# Designing a minibinder against a Hymenobacter DUF4381 protein

The surface this binder covers on its target, a DUF4381 family protein from Hymenobacter, combines helices with loops and mixes hydrophobic side chains, acidic groups and exposed backbone. The 74-residue binder meets it mainly through its first and fourth helices.

Target sequence: MIPGLGLLLALVSRRQRNQAAENQLRRELLAHQRRELLHAQIPDLATARHAFGIHFDSLHQLLVHHDPAGLGPDAAASPLYPELARTLLYQLPKAATPEQRLGLLQQEIYLWFGRDVRPLEPDHALTQAFEAWQQSEYGQANQVAWS

Starting binder: MSKARYFKLIIRYIRGLPRRKRRILLRKVKQFAKRDKNGNGNPDDLEDVIELIKRFLKGPTKDLVIFLLKRFAQ

Predicted starting complex, target first:
């Protein structure tokens, strides 16, 4: 073994891993701060369920069914998907286009699960279901309620 | 979901805490997980970690981490 070359390659690899780890910590800190800010400003879960009714229930069921976090059997019991529905319903009317509303869904998924989940591309089952939900009476009534 | 996946998600949310809180909570959760894996855990250990989570986390993030920790401990 040539210790000088092997050591140099190991040091370069360690520096790259350290920089990646620092970037991940910074992203997680920013995500935490954003979650705290958004959730402090949005009405609580009980208020959201009451205000949105079946629009909340339909969006919540859509999220549980597709389970983008990969919680498996725990998806229905988890507090995660009611909270995603809560934050989405208060943000969706502020987005002008269906594409911007899909972008909000993607942002919330990344905020809670990170970027190791599959992006919401047009062929993604959740993408297609969410777009169909937006066109349904359940998604359309939400848009009217906030306009 | 496996215990390893629950633990990975819990650690992810702890990493997002400010440095002091992150260091303290990460240590406590790792100690709990080690004792639980070795069969040395008890219900008071879980409740101690939950109380620390309630102190350092708020709102939906707190509720989610407690949920994941309880599933991890089962």

The structures are computed, and every binding outcome is scored from those models rather than measured. Each variant is built on and compared with the template, meaning the best design so far.

## Helix 1 at the target's Glu28 and Phe113

R12E reduces predicted binding. In the template, binder Arg12 forms a salt bridge with target Glu28 and packs against Phe113 and Gly114. Glutamate would put like charges together, which may be why the variant has no reliable docked model.

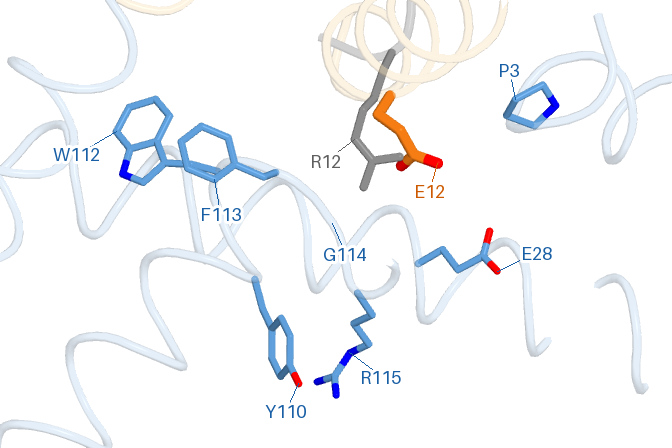
R12E near target Glu28, Phe113 and Gly114, with the old side chain gray, the new one orange and target residues blue. Throughout, dashed lines are the polar contacts of just the one model drawn; the text follows the consensus of the predictions, so the two can differ.

With R12S+T61Q, predicted binding is also reduced, and the pose is uncertain. Serine has neither the charge nor the reach of Arg12. Binder Thr61, on helix 4, only brushes target Arg35, Glu36 and Trp112, but its mutation could contribute too.

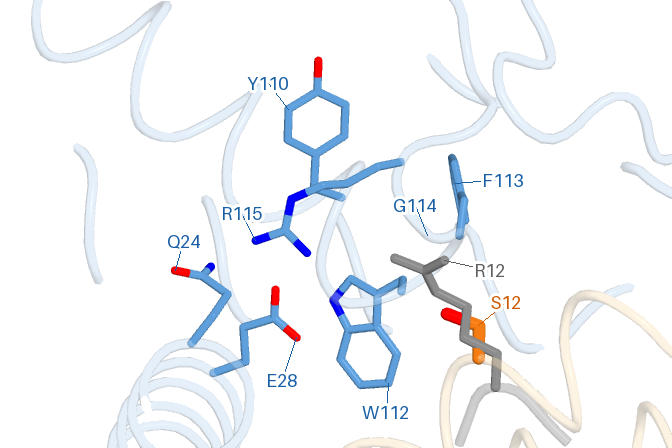
R12S beside target Glu28, Phe113 and Gly114.

## Helix 4 and the target's 69–83 stretch

P60N+R71Y sharply reduces predicted binding. Binder Pro60 normally rests against target His39 and Glu83, while Arg71 makes a salt bridge with Asp74. The variant gives up both a rigid ring and a charge, and its placement is too uncertain to separate their effects.

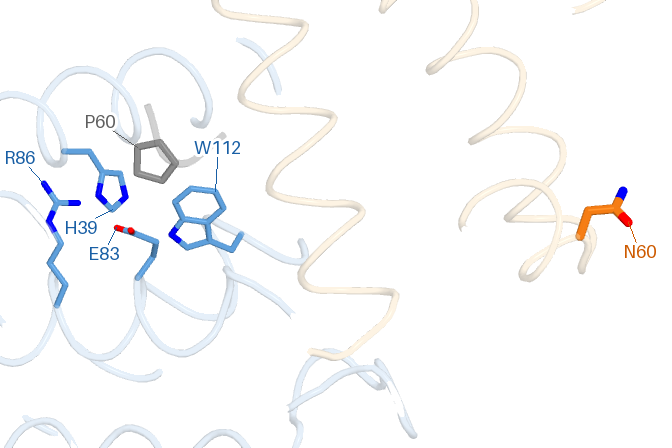
P60N overlaid on the template's pose, near target His39 and Glu83.

Predicted binding is greatly reduced by T61Y+R71F as well, again without a trustworthy complex. One aromatic ring replaces the lightly engaged Thr61, and another replaces the partner of target Asp74. Either might be too bulky for its position.

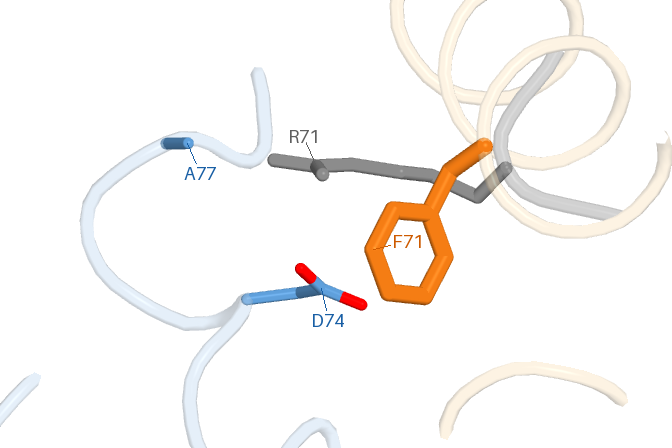
R71F overlaid on the template's pose, near target Asp74 and Ala77.

F67L alone leaves predicted binding strongly reduced. The ring of binder Phe67 lies across target Asp74, Ala77, Ser78 and Pro79. No dependable pose emerges with leucine, suggesting that this patch needs a broad, flat face as well as hydrophobicity.

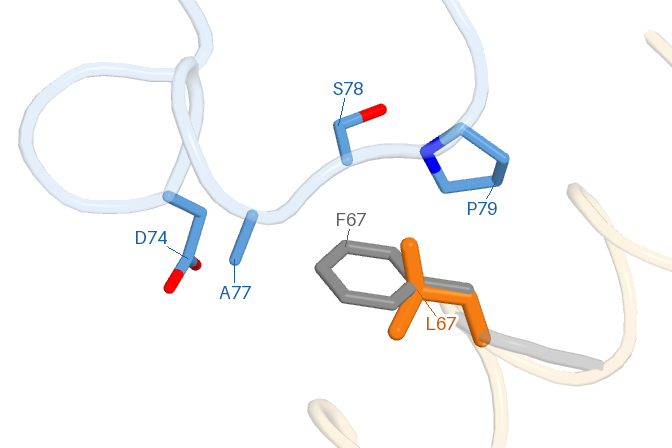
F67L overlaid on the template's pose, with target Asp74, Ala77, Ser78 and Pro79.

For M1L+L9P, predicted binding is much reduced and the docking is unresolved. Binder Met1 leans on target Leu71, which Leu9 just grazes. Proline lacks the backbone NH that a helix needs, so distortion of helix 1 is plausible, though the pair does not isolate it.

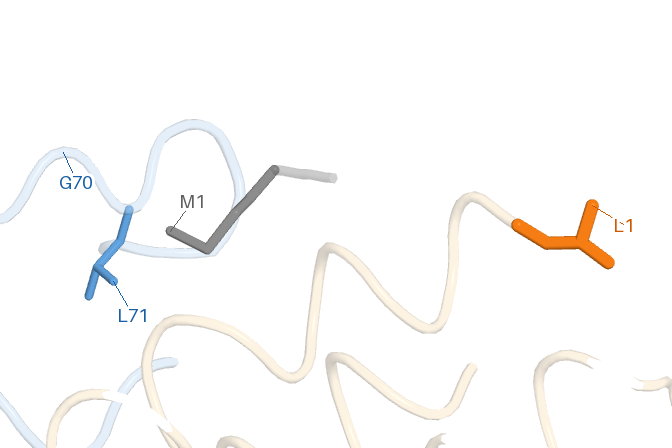
M1L overlaid on the template's pose, beside target Gly70 and Leu71.

K8T+R71M leaves predicted binding essentially unchanged. Binder residue 8 loses its faint contact with target Asp116, which now forms a salt bridge with Arg12. Met71 still packs against target Asp74 without a charge, so that salt bridge looks dispensable here.

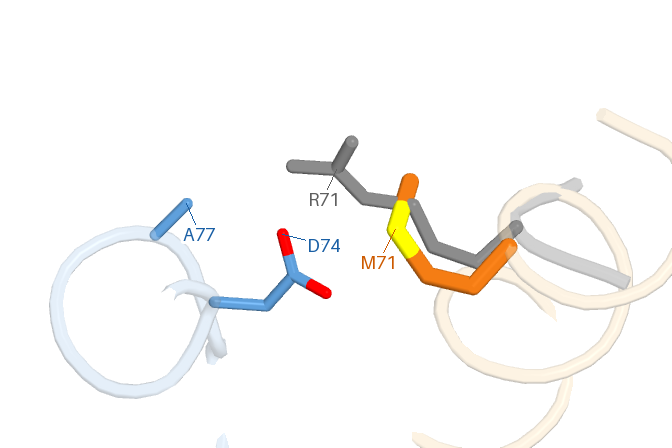
R71M next to target Asp74 and Ala77.

## The target's 110–114 segment and Asp74 patch

With R12Y+F67W, predicted binding is greatly improved, and this variant becomes the template. Binder Tyr12 keeps the packing on target Phe113 and Gly114, adds hydrogen bonds to the backbone of Tyr110 and Leu111, and meets His32 through packing and its own backbone. Binder Arg15 takes over the salt bridge to Glu28.

Binder Trp67 covers the same target residues as phenylalanine did, with a larger ring system. Both new anchoring and broader packing could help, and neither mutation is tested alone.

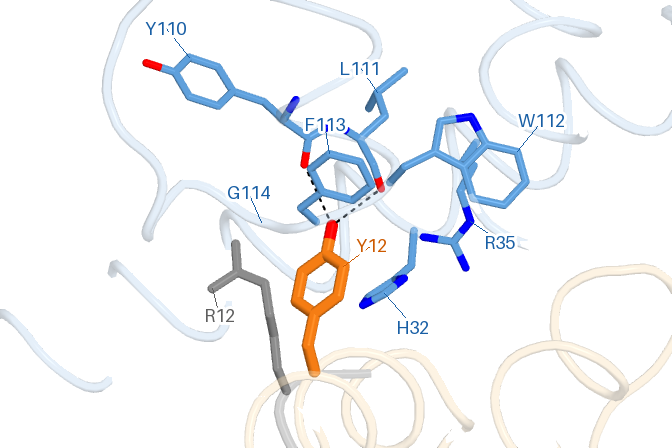
R12Y among target His32, Tyr110, Leu111, Phe113 and Gly114.

R15F+G16Y greatly reduces predicted binding. Binder residue 15 gives up target Leu25 and the Glu28 salt bridge to touch target Leu8 instead. Tyr16 packs on His32, which glycine only skimmed, while the binder loses hydrogen bonds from Tyr12 to His32 and from Tyr6 to the Leu71 backbone. Lost charge, crowding or both could be responsible.

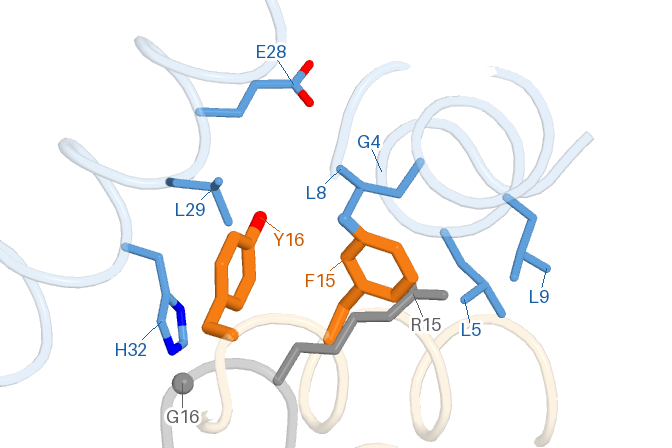
R15F+G16Y with target Leu8, Glu28, Leu29 and His32.

Predicted binding is about unchanged with R71V. Valine keeps the packing against target Asp74 without the salt bridge, much as methionine did. Binder Tyr12 also exchanges its contacts with target His32 for a hydrogen bond to Arg35, at no evident net cost.

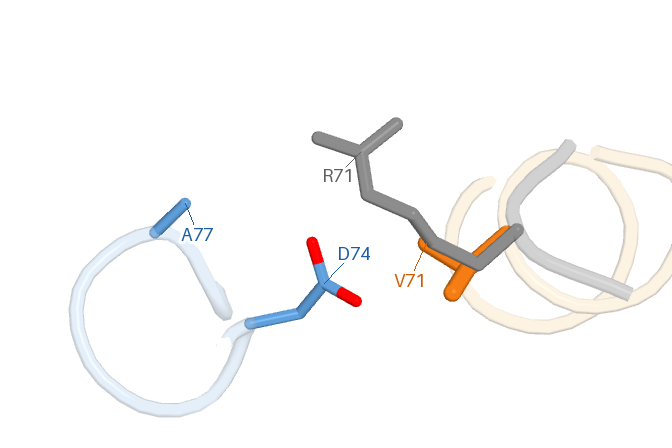
R71V beside target Asp74 and Ala77.

Y12F+Y13N leaves predicted binding heavily reduced. Binder Phe12 packs along target residues 111–114 but, lacking a hydroxyl, loses the hydrogen bonds to the Tyr110 and Leu111 backbone. Asn13 keeps the bond to the Trp112 backbone and adds one to Arg35, but loses Tyr13's packing on both residues. The Arg15 salt bridge with target Glu28 also goes, so there are several possible causes.

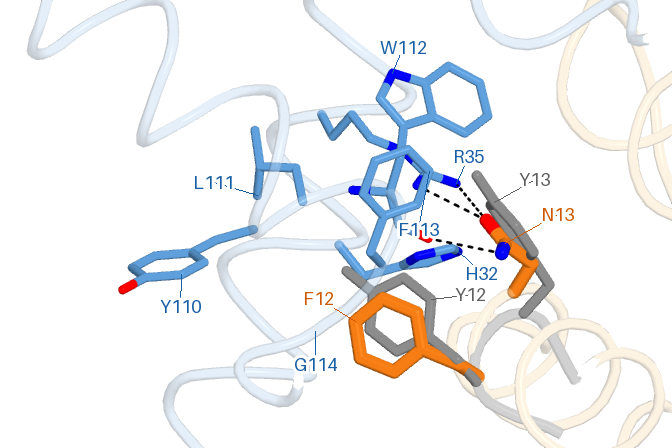
Y12F+Y13N facing target Arg35, Tyr110, Leu111, Trp112 and Phe113.

Y13H, by itself, leaves predicted binding practically unchanged. Histidine preserves both the packing on target Trp112 and the hydrogen bond to its backbone, and now hydrogen bonds with Arg35. A smaller polar ring appears able to do tyrosine's job here.

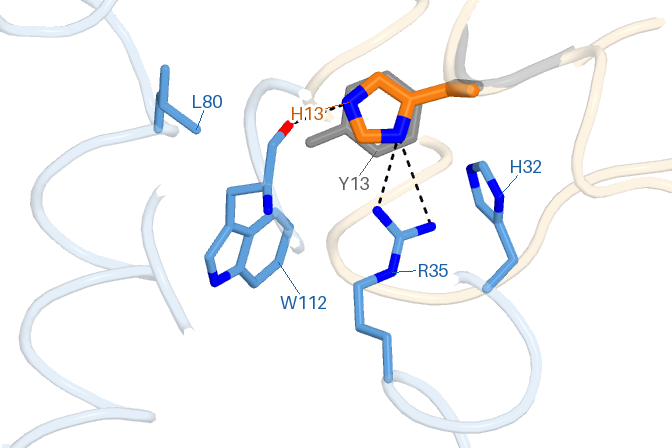
Y13H near target Arg35 and Trp112.

## Helix 4 along the target's Asp74, Leu80 and Trp112

Predicted binding is drastically reduced by R71D. The binder's partner for target Asp74 becomes another aspartate, and the model cannot place the binder with confidence. Since neutral valine is tolerated, charge repulsion is a likelier explanation than the missing salt bridge.

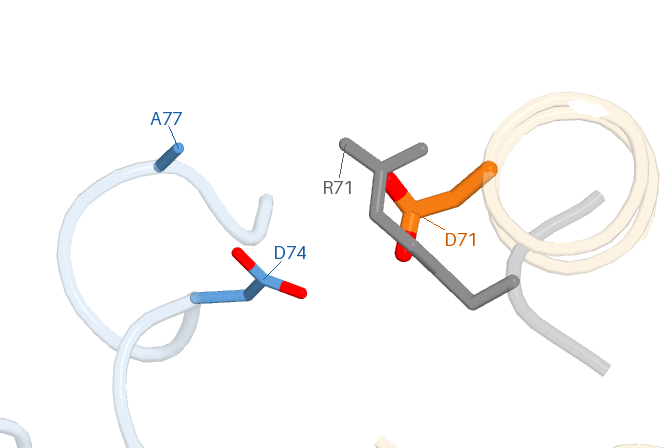
R71D near target Asp74 and Ala77.

L64A improves predicted binding and is carried forward in the template. Binder Leu64 packed against target Pro79, Leu80 and Trp112, and alanine keeps the latter two. Nearby, binder Pro60 gains packing on target His39, and Thr61 gains a hydrogen bond to Arg35. The small, helix-friendly side chain may let this end of helix 4 settle more comfortably.

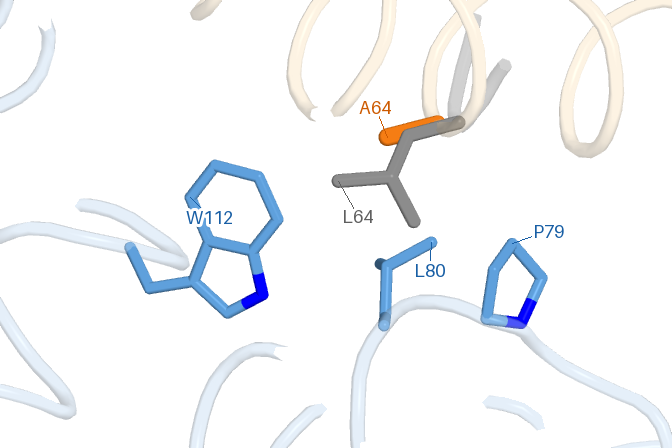
L64A against target Pro79, Leu80 and Trp112.

With W67T, predicted binding is severely reduced and no convincing pose remains. Threonine is probably too small to replace the indole lying over target Asp74, Ala77, Ser78 and Pro79. Together with F67L, this argues for an aromatic ring at binder position 67.

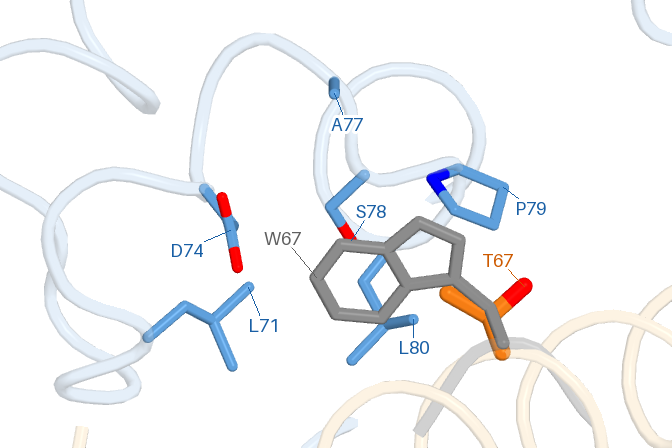
W67T overlaid on the template's pose, with target Asp74, Ala77, Ser78 and Pro79.

I53V+R71V reduces predicted binding. Binder residue 53, in helix 3, has no lasting target contact in either form, and Val71 only grazes target Asp74. Binder Arg5 loses its salt bridge to Asp116, and Tyr12 again trades His32 for Arg35. R71V was tolerated on the previous template, so altered packing within the binder is possible, but the contacts do not settle the cause.

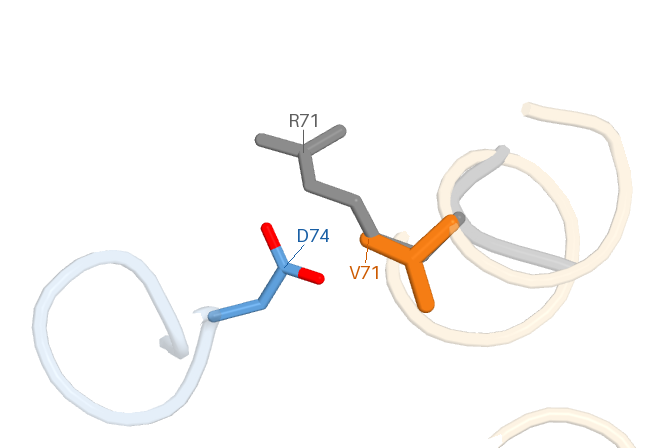
R71V beside target Asp74.

For L68H+R71A, predicted binding is very much reduced. Binder His68 keeps leucine's contact with target Leu80 and adds a hydrogen bond to Ser78, whereas Ala71 no longer reaches Asp74. Binder Ala64 loses target Trp112, and Tyr12 and Arg15 lose their packing and salt bridge, respectively, with Glu28. A polar ring against Leu80, the shortened side chain at 71, or both may unsettle the fit.

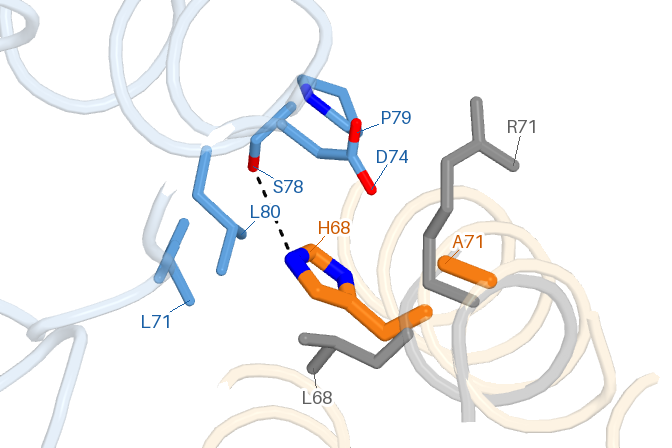
L68H+R71A with target Asp74, Ser78 and Leu80.

## The binder's N terminus and the target's 70–74 loop

S2R+K8R leaves predicted binding effectively unchanged. Binder Ser2 hardly reached target Gly70, whereas Arg2 packs on Pro73. Arg8 keeps the salt bridge that Lys8 makes with target Asp116 in this template, as expected when the charge is conserved. Binder Thr61 loses its hydrogen bond to Arg35.

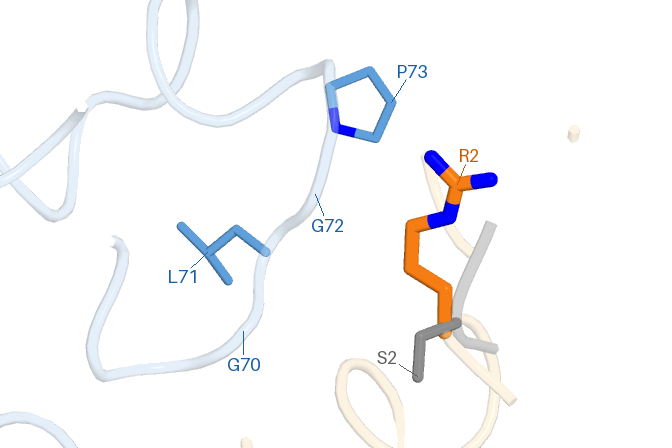
S2R beside target Gly70, Leu71 and Pro73.

Predicted binding is likewise about unchanged for S2R+R71V. Binder Arg2 again reaches target Pro73, and Val71 packs on Asp74, which gains a hydrogen bond from binder Tyr6. Trp67 adds contact with target Leu71, while Tyr12 loses Glu28. These exchanges bring no clear net benefit.

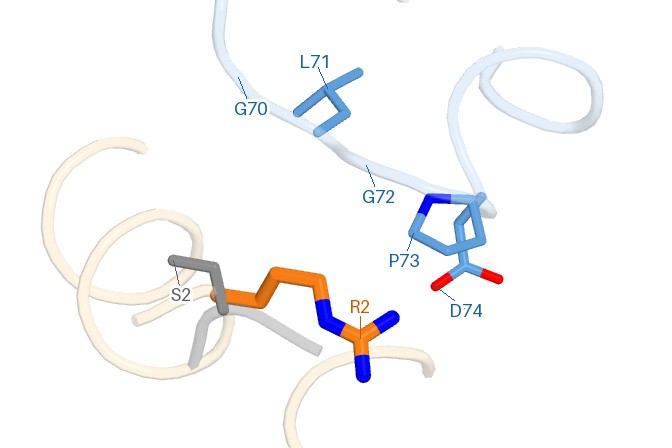
S2R near target Gly70, Pro73 and Asp74.

## What this surface asks of a binder

The best design overall carries R12Y+L64A+F67W. Its predicted binding is greatly improved over the start, and its interface is modelled with confidence.

Final binder: MSKARYFKLIIYYIRGLPRRKRRILLRKVKQFAKRDKNGNGNPDDLEDVIELIKRFLKGPTKDAVIWLLKRFAQ

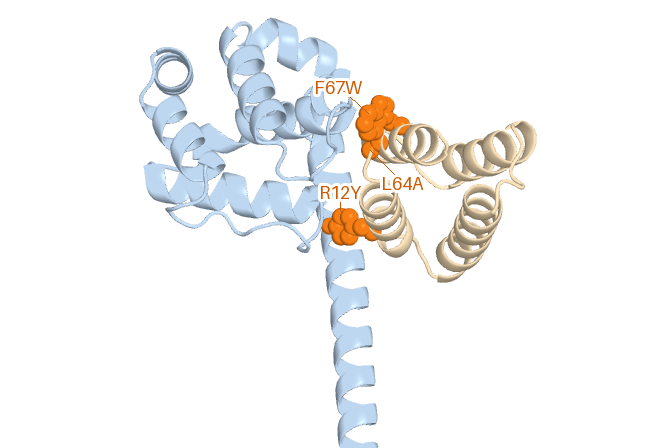
The final complex, with the target pale blue, the binder pale orange and side chains that differ from the start as orange spheres.

On helix 1, the predictions favor tyrosine at binder position 12, packing on target Phe113 and Gly114 and hydrogen bonding to the neighboring backbone. Position 13 suits a polar ring, tyrosine or histidine, against target Trp112. The best model also pairs binder Arg15 with target Glu28, and Arg5 and Lys8 with Asp116, though none of these charges is tested alone.

On helix 4, they favor an aromatic ring at 67 over the target's Asp74–Pro79 patch, with tryptophan in the best design, and alanine over leucine at 64, against Leu80 and Trp112. Position 71 can do without its charge: methionine and, in most settings, valine are tolerated beside target Asp74.

The predictions disfavor glutamate at 12, aspartate at 71, and leucine or threonine at 67. More tentatively, since the evidence comes from paired mutations, they argue against proline inside helix 1, aromatic rings at 15, 16, 61 or 71, and replacing Pro60 or Leu68 with polar residues.